Reshaping a minibinder against an HTH LytTR-type domain-containing protein

The surface this binder covers is a stretch of beta strands, with neighboring loops and one side of a helix, on an HTH LytTR-type domain-containing protein. It mixes aromatic side chains with polar and charged ones. The binder is a 70-residue miniprotein with three helices and a short strand.

Target sequence: MEMKEENFINIEYEDKRFSINSKEVLYIEKQEYEVKIYTENGNYEVGENAPCIRKLMKEENFFKCSNSYIVNLDKCEFYLSNNCIFVNNNFIRILGSERKKKLKKKLEKLYDYED

Starting binder sequence: QRPFRLHFGGREARNPEYRRQLEELFDLAARSGRISEEEFVRRLREIYARYVSPVTEDAARQFFRLALAQ

This is the structural model for those sequences.
Amino acid sequence: MEMKEENFINIEYEDKRFSINSKEVLYIEKQEYEVKIYTENGNYEVGENAPCIRKLMKEENFFKCSNSYIVNLDKCEFYLSNNCIFVNNNFIRILGSERKKKLKKKLEKLYDYED
Amino acid sequence: QRPFRLHFGGREARNPEYRRQLEELFDLAARSGRISEEEFVRRLREIYARYVSPVTEDAARQFFRLALAQ
Repeated sequence: MEMKEENFINIEYEDKRFSINSKEVLYIEKQEYEVKIYTENGNYEVGENAPCIRKLMKEENFFKCSNSYIVNLDKCEFYLSNNCIFVNNNFIRILGSERKKKLKKKLEKLYDYED
Repeated sequence: QRPFRLHFGGREARNPEYRRQLEELFDLAARSGRISEEEFVRRLREIYARYVSPVTEDAARQFFRLALAQ
């Protein structure tokens, strides 16, 4: 574990406030009326426009795979040739050619990935 | 082009044996007729349980189907 800086997000759920280390976030699922944040130590539901999502997206390792999914690339295995990411027993598809190109560039930058 | 590429999160990078076993297993599946679905599922679940965390039978079957779609 590196002790340089821990990044926390603040979540309001059922009128209570929680502080979650962003390193524990696995992925985020947006459904019609709710946004679910899946973490190593529990799952949370937040409002559709929760500001914590925007804060997470400022971190380089978070990637929007589609309108429905944001994934923490540090917690995933990748199947780029199949346009899928595996995280927490779930396969998440990357939708759209532009997002696939952005993912490849981000993997090259962050993880020294070679195609 | 290769059928797929795996990128491993930071924790899995510490274990090259996990990477080797998983890549070998997916390579076997990608070449049709080299491994049955049931054997792939069994080996995938053993690898994950040993080196990462348990995966469901359904997830392992989806891995197999993705490997075959190459």

Every structure here, and every verdict on whether a change helps, harms or preserves binding, comes from computation rather than measurement. Each trial is made on the best design so far, called the baseline, and compared with it.

Binder E12 lies in a loop and has no lasting contact with the target. What does reversing its charge with E12R do?

Prediction: Predicted binding is unchanged, and the starting design remains the baseline. The arginine sits near the like charge of target K75, apparently at little cost, perhaps because a loop side chain has room to move.

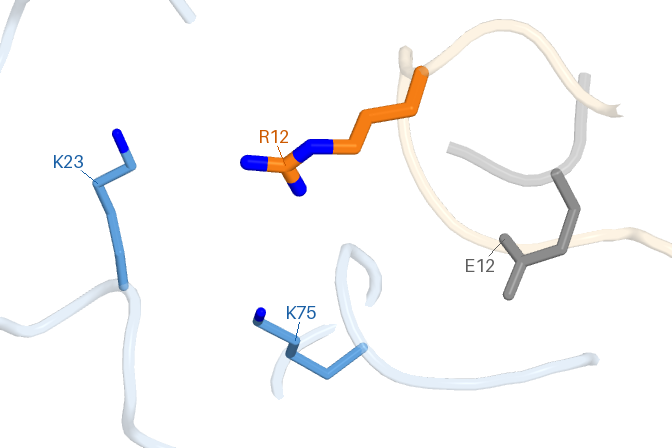
E12R with target K23 and K75, the old binder laid onto the new pose; in close-ups the old side chain is gray, the new one orange and target residues blue. Throughout, dashed lines are the polar contacts of just the one model drawn; only those that persist from model to model count as bonds in the text.

Y48, in the binder's second helix, hydrogen-bonds to target E77 and rests against E77 and F86. How does Y48T fare?

Prediction: Predicted affinity falls, and the substitution is dropped. The variant cannot be placed reliably on the target, so its contacts are unknown. Threonine may be too short to reach the tyrosine's partners.

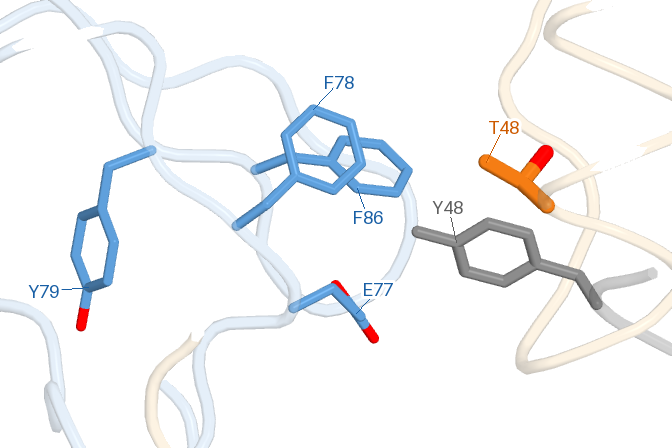
Y48T with target E77, F78, Y79 and F86.

What if the same tyrosine, with its contacts to target E77 and F86, is replaced through Y48R?

Prediction: Predicted binding is improved, and Y48R enters the baseline. Arginine forms a salt bridge with E77 while still lying against F86. The position seems to reward reach, which tyrosine and arginine both have, and a positive tip probably suits the glutamate better than a neutral hydroxyl.

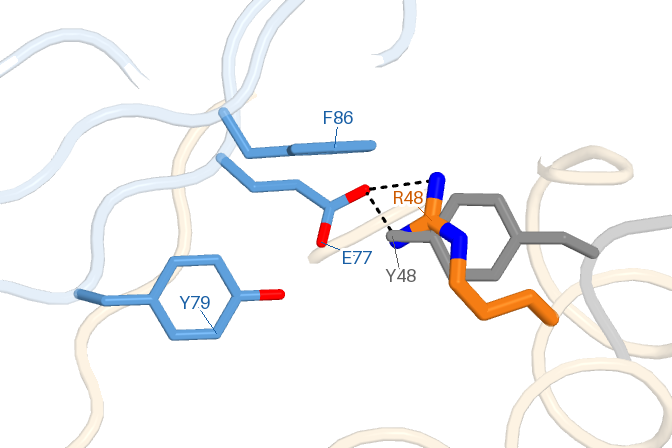
Y48R with target E77, Y79 and F86.

L6, on the binder's strand, leans on target Y79. Does the more flexible side chain of L6M make a difference?

Prediction: Predicted affinity holds about level, so the baseline keeps leucine. Methionine meets the same ring, suggesting that either hydrophobic side chain serves in this setting.

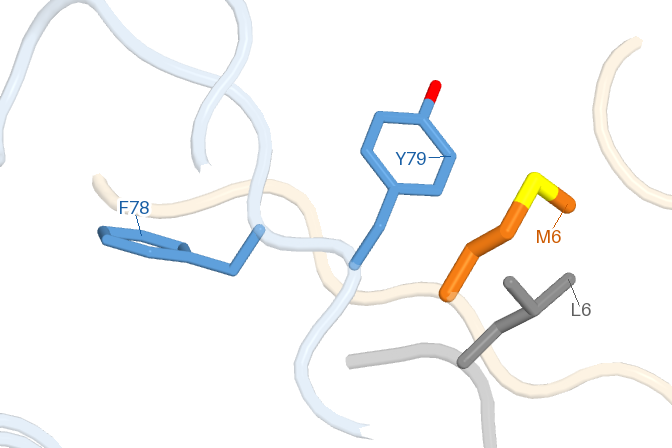
L6M with target F78 and Y79.

T56, in the loop before the binder's third helix, sits against target N89 and shares a backbone hydrogen bond with it. What follows from T56L?

Prediction: Predicted affinity falls sharply, and threonine stays. No dependable binding arrangement emerges to explain the loss. One possibility is that a small polar residue shapes this loop in a way that bulkier, nonpolar leucine cannot.

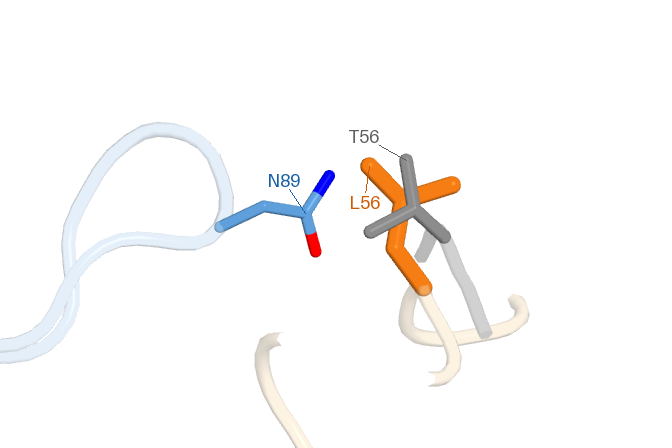
T56L with target N89.

In the binder's loops, F4 grazes target S81, R5 forms a salt bridge with target D115, and G10 skims target L73, D74 and C76. L66, in the third helix, contacts target Y79, N82, C84 and F91. What is the effect of F4I/R5E/G10A/L66I?

Prediction: The combination outperforms the baseline in silico, and all four substitutions are carried forward. Binder E5 forms a salt bridge with target K104, rests on L80 and pairs with its backbone, and has a backbone hydrogen bond with S81. Binder A10 meets target K75 and bonds backbone to backbone with C76, while binder H7 gains target L107. I4 only brushes the target, and I66 keeps the leucine's partners except Y79. Longer backbone pairing and the new charge pair are plausible reasons, but this trial cannot divide the credit.

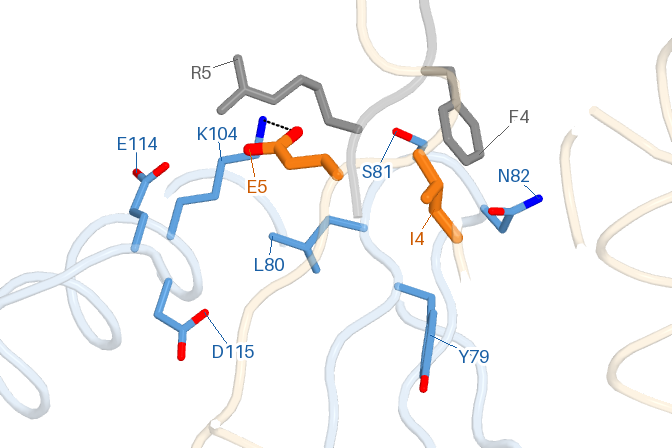
R5E and F4I with target Y79, L80, S81, N82, K104 and D115.

Binder G9, just past the strand, makes a main-chain hydrogen bond with target C76. What happens when G9F gives it an aromatic side chain?

Prediction: G9F is predicted to destabilize the complex greatly and is discarded. The phenylalanine touches target L73, C76, F78, Y79, L107 and Y111, and its backbone bonds to E77 instead. However, binder E5 loses its backbone bond to L80 and its salt bridge to K104, ending up near the negative target D115. Binder H7 trades packing against target F78 for Y113. Making room for the ring appears to disturb interactions worth more than those it adds.

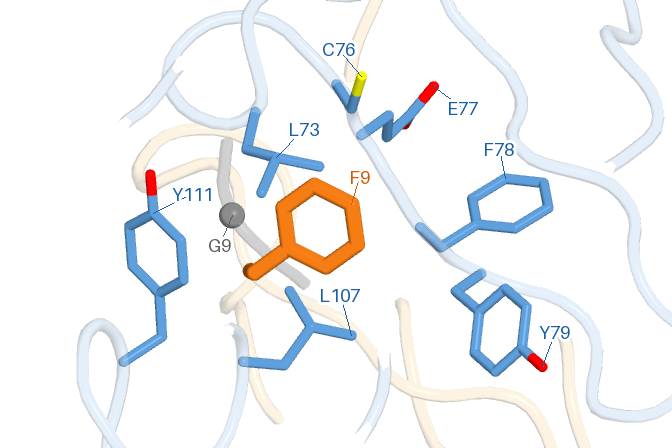
G9F with target L73, C76, E77, F78, Y79, L107 and Y111.

Among the binder's loop residues, I4 brushes target Y79, S81 and N82, R14 lies against target Y111, and T56 holds target N89. L22, in the first helix, touches target Y79. How does I4T/R14V/L22M/T56V compare?

Prediction: Predicted binding is reduced, so the baseline stands. The binder shifts, bringing T4 onto target L80, M22 onto target F78 and L6 onto both. V14 and V56 make no stable contact, and binder E5 gives up L80 and K104 while pairing with the backbone of target S81. Losing the N89 and K104 interactions may matter, although no single substitution can be blamed.

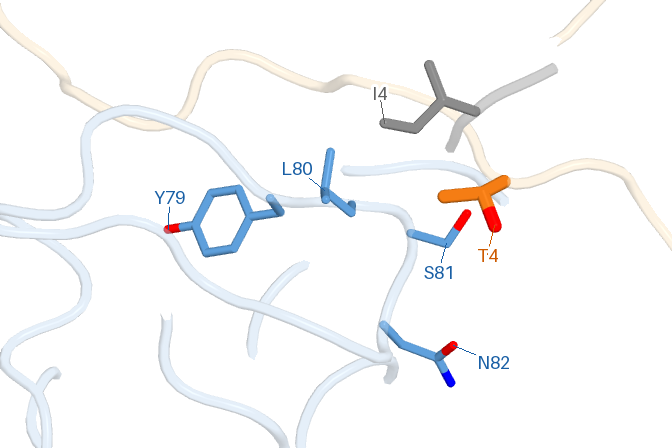
I4T with target Y79, L80, S81 and N82.

Binder L6 still rests on target Y79, but its neighbors have changed since it was first tested. What does L6M do now?

Prediction: Predicted affinity rises, and M6 joins the baseline. Methionine again contacts Y79, and binder F8 now settles against that ring too. Since the same substitution was neutral earlier, its value seems to depend on the four substitutions adopted in between, which may let a flexible side chain improve the fit around Y79.

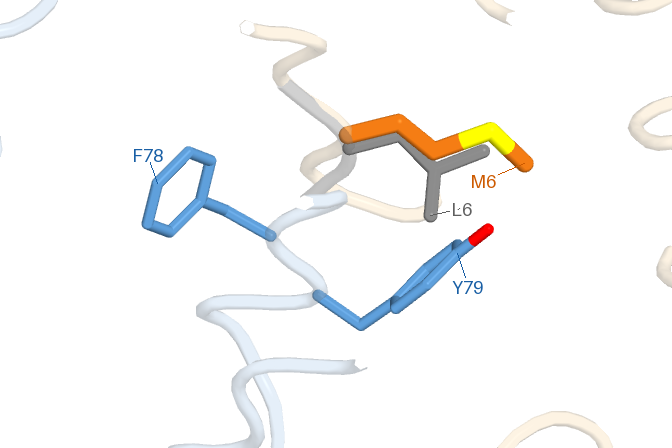
L6M with target F78 and Y79.

F8, on the binder's strand, lies across target E77 and Y79. What comes of F8R?

Prediction: Predicted binding is essentially unchanged, and the baseline retains F8. Arginine finds no steady partner, and the binder moves. Its M6 gains target F78, Y111 and Y113, while its E5 loses contacts with target L80 and S81. These gains and losses may roughly cancel.

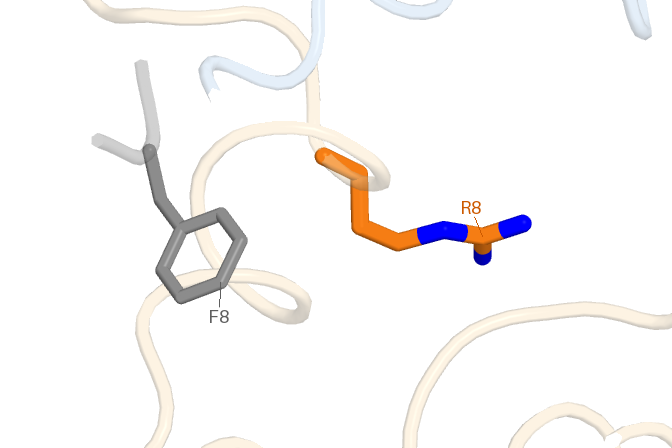
F8R, with the old binder laid onto the new pose and no target residue near enough to draw.

Q62, in the binder's third helix, sits against target F91. How does the smaller, nonpolar side chain of Q62V perform?

Prediction: The variant roughly matches the baseline in silico and is not adopted. Valine also touches F91, so this contact probably does not need the glutamine's amide.

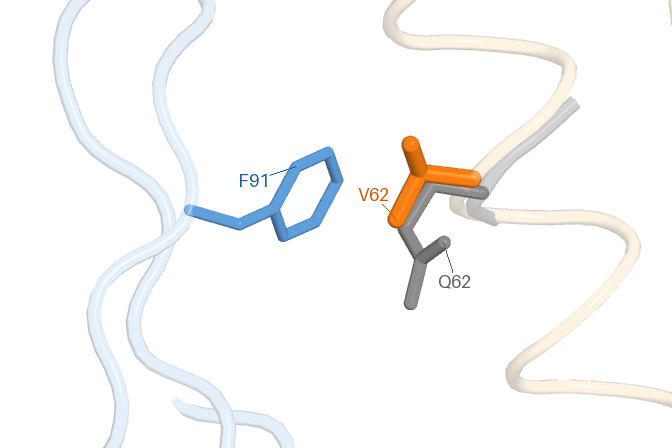
Q62V with target F91.

H7, on the binder's strand, pairs with the backbone of target F78, nestles among F78, L80, L107 and Y113, and hydrogen-bonds to Y113. Binder P54 grazes target N89, Q62 contacts target F91, and A69 just reaches target N82. What does H7K/P54H/Q62L/A69T bring?

Prediction: It underperforms by a wide margin in silico and is set aside. In a shifted pose, K7 pairs with the backbone of target Y79 and touches Y79 and Y113, while binder E5 loses L80 and K104. L62 keeps F91, but H54 and T69 have no lasting contacts. The strand seems to slip along the target by one residue, possibly for want of the histidine ring, though H7K is not tested alone.

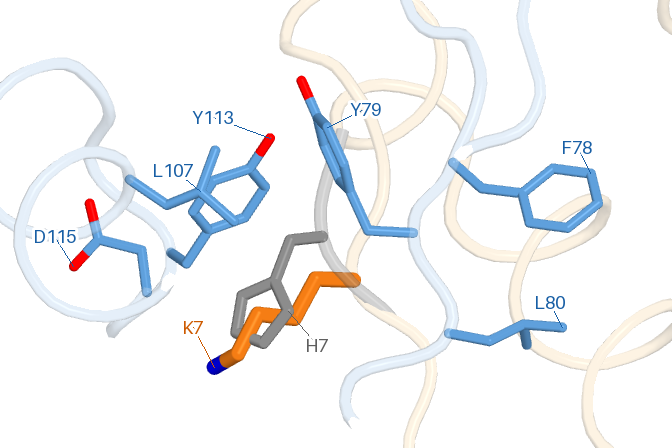
H7K with target F78, Y79, L80, L107 and Y113.

Binder E5 engages target L80, S81 and K104, and binder F8 covers target E77 and Y79. In the binder's helices, V52 lightly touches target E77 and A59 meets target F86. Where does E5L/F8Y/V52M/A59L lead?

Prediction: Predicted binding is greatly reduced, and none of these is kept. All four new residues find target partners: L5 meets F78 and L80, Y8 meets F78, M52 meets E77, and L59 meets F86, N89 and F91. Yet the binder is displaced, the K104 salt bridge is gone, and binder H7 loses its backbone bond to F78. The added packing apparently cannot make up for the altered strand alignment.

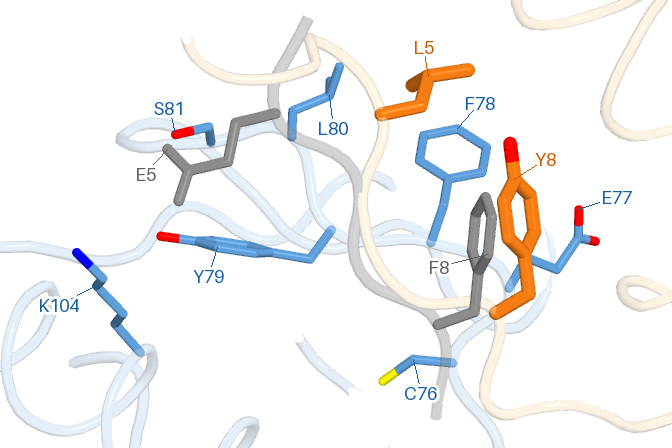
F8Y and E5L with target E77, F78, Y79, L80, S81 and K104.

Binder E5 has a salt bridge to target K104 and backbone hydrogen bonds with L80 and S81. What if E5R alone restores the starting residue?

Prediction: Predicted affinity falls steeply, so glutamate remains. Arginine returns to a salt bridge with target D115, abandoning L80, S81 and K104, and binder F8 comes off target Y79. This trial isolates position 5 and shows that its two possible salt bridges are not interchangeable in this design. The one to K104 probably holds the binder's backbone where it can also pair with the target.

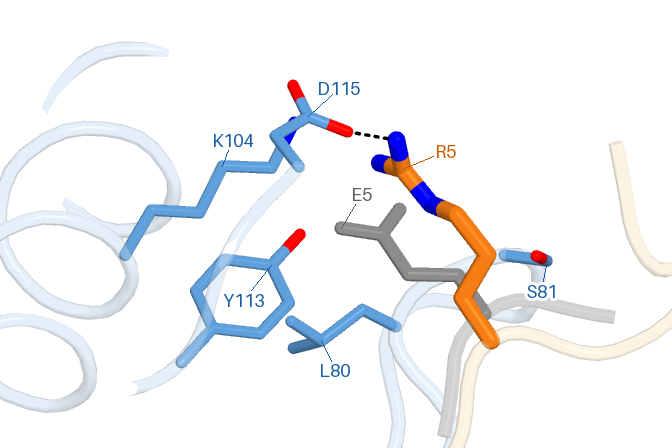
E5R with target L80, S81, K104, Y113 and D115.

Binder F8 presents a flat ring to target E77 and Y79. How does the branched side chain of F8I compare?

Prediction: F8I is predicted to destabilize the complex and is left out. Isoleucine only skims the target. Elsewhere on the binder, A10 loses target K75, Y18 loses its hydrogen bond to target E77, and F26 leaves target Y79. Because arginine was tolerated here, loss of the ring is not a sufficient explanation. Isoleucine may loosen the surrounding contacts without offering compensating ones.

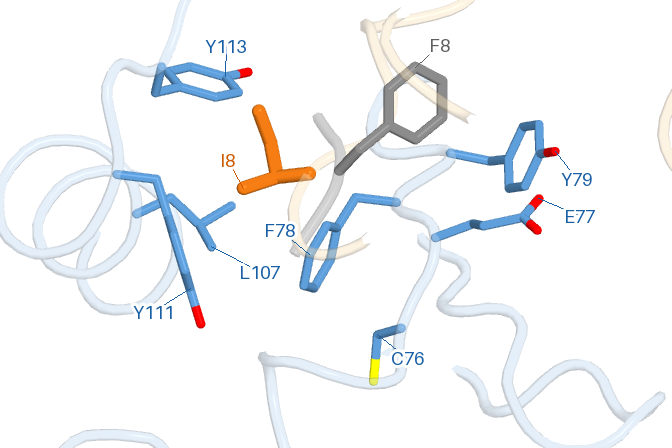
F8I with target C76, E77, F78, Y79, Y111 and Y113.

While binder E5 holds target L80, S81 and K104, binder R14, V52 and P54 make only glancing contact with target Y111, E77 and N89, respectively. What is the result of E5Q/R14H/V52F/P54N?

Prediction: Predicted binding is much reduced, leaving the baseline as it is. Q5 bonds to the backbone of target S81 and has no salt bridge, H14 and F52 lack steady partners, and N54 merely brushes N89. The binder slides, its M6 moving from target Y79 to F78 and L80 and its H7 losing F78. The missing negative charge is a likely contributor, consistent with the other substitutions at position 5, but the accompanying changes may share the blame.

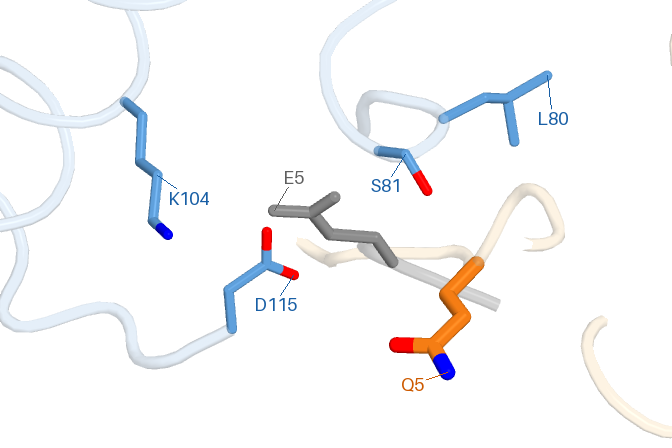
E5Q with target L80, S81, K104 and D115.

The best design overall is the baseline reached in the second L6M trial, carrying F4I/R5E/L6M/G10A/Y48R/L66I. It far outperforms the starting binder in silico, and its interface is modelled with confidence.

Final binder sequence: QRPIEMHFGAREARNPEYRRQLEELFDLAARSGRISEEEFVRRLREIRARYVSPVTEDAARQFFRIALAQ

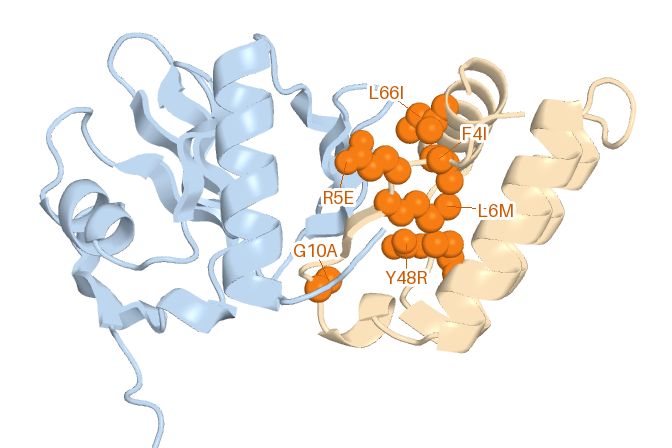
The whole final complex, with the target pale blue, the binder pale orange and the side chains that differ from the start as orange spheres.

What, then, does this target want from a binder?

The predictions favor an extended segment aligned along the target's strand, with binder E5 bonding to the backbone of target L80, H7 to that of F78, and G9 and A10 to that of C76. Single substitutions support two charge pairs: glutamate at binder position 5 for target K104, and a long, positive arginine at 48 for target E77. They also favor glycine over phenylalanine at 9, and small, polar threonine over leucine at 56, beside target N89.

Around these, the favored design covers the target's aromatic rings with mostly hydrophobic side chains. Binder M6, F8, L22, F26 and F63 surround target Y79, with methionine preferred at 6 only in the later setting. Binder V55, A59, F63 and I66 cover target F86 and F91. Histidine looks worth keeping at 7, though it was replaced only alongside other residues, while positions 12 and 62 tolerate the single changes tried. The predictions argue against bulk at 9, isoleucine at 8, a short side chain at 48, loss of the negative charge at 5, and extra packing that comes at the expense of the backbone pairing and the K104 salt bridge.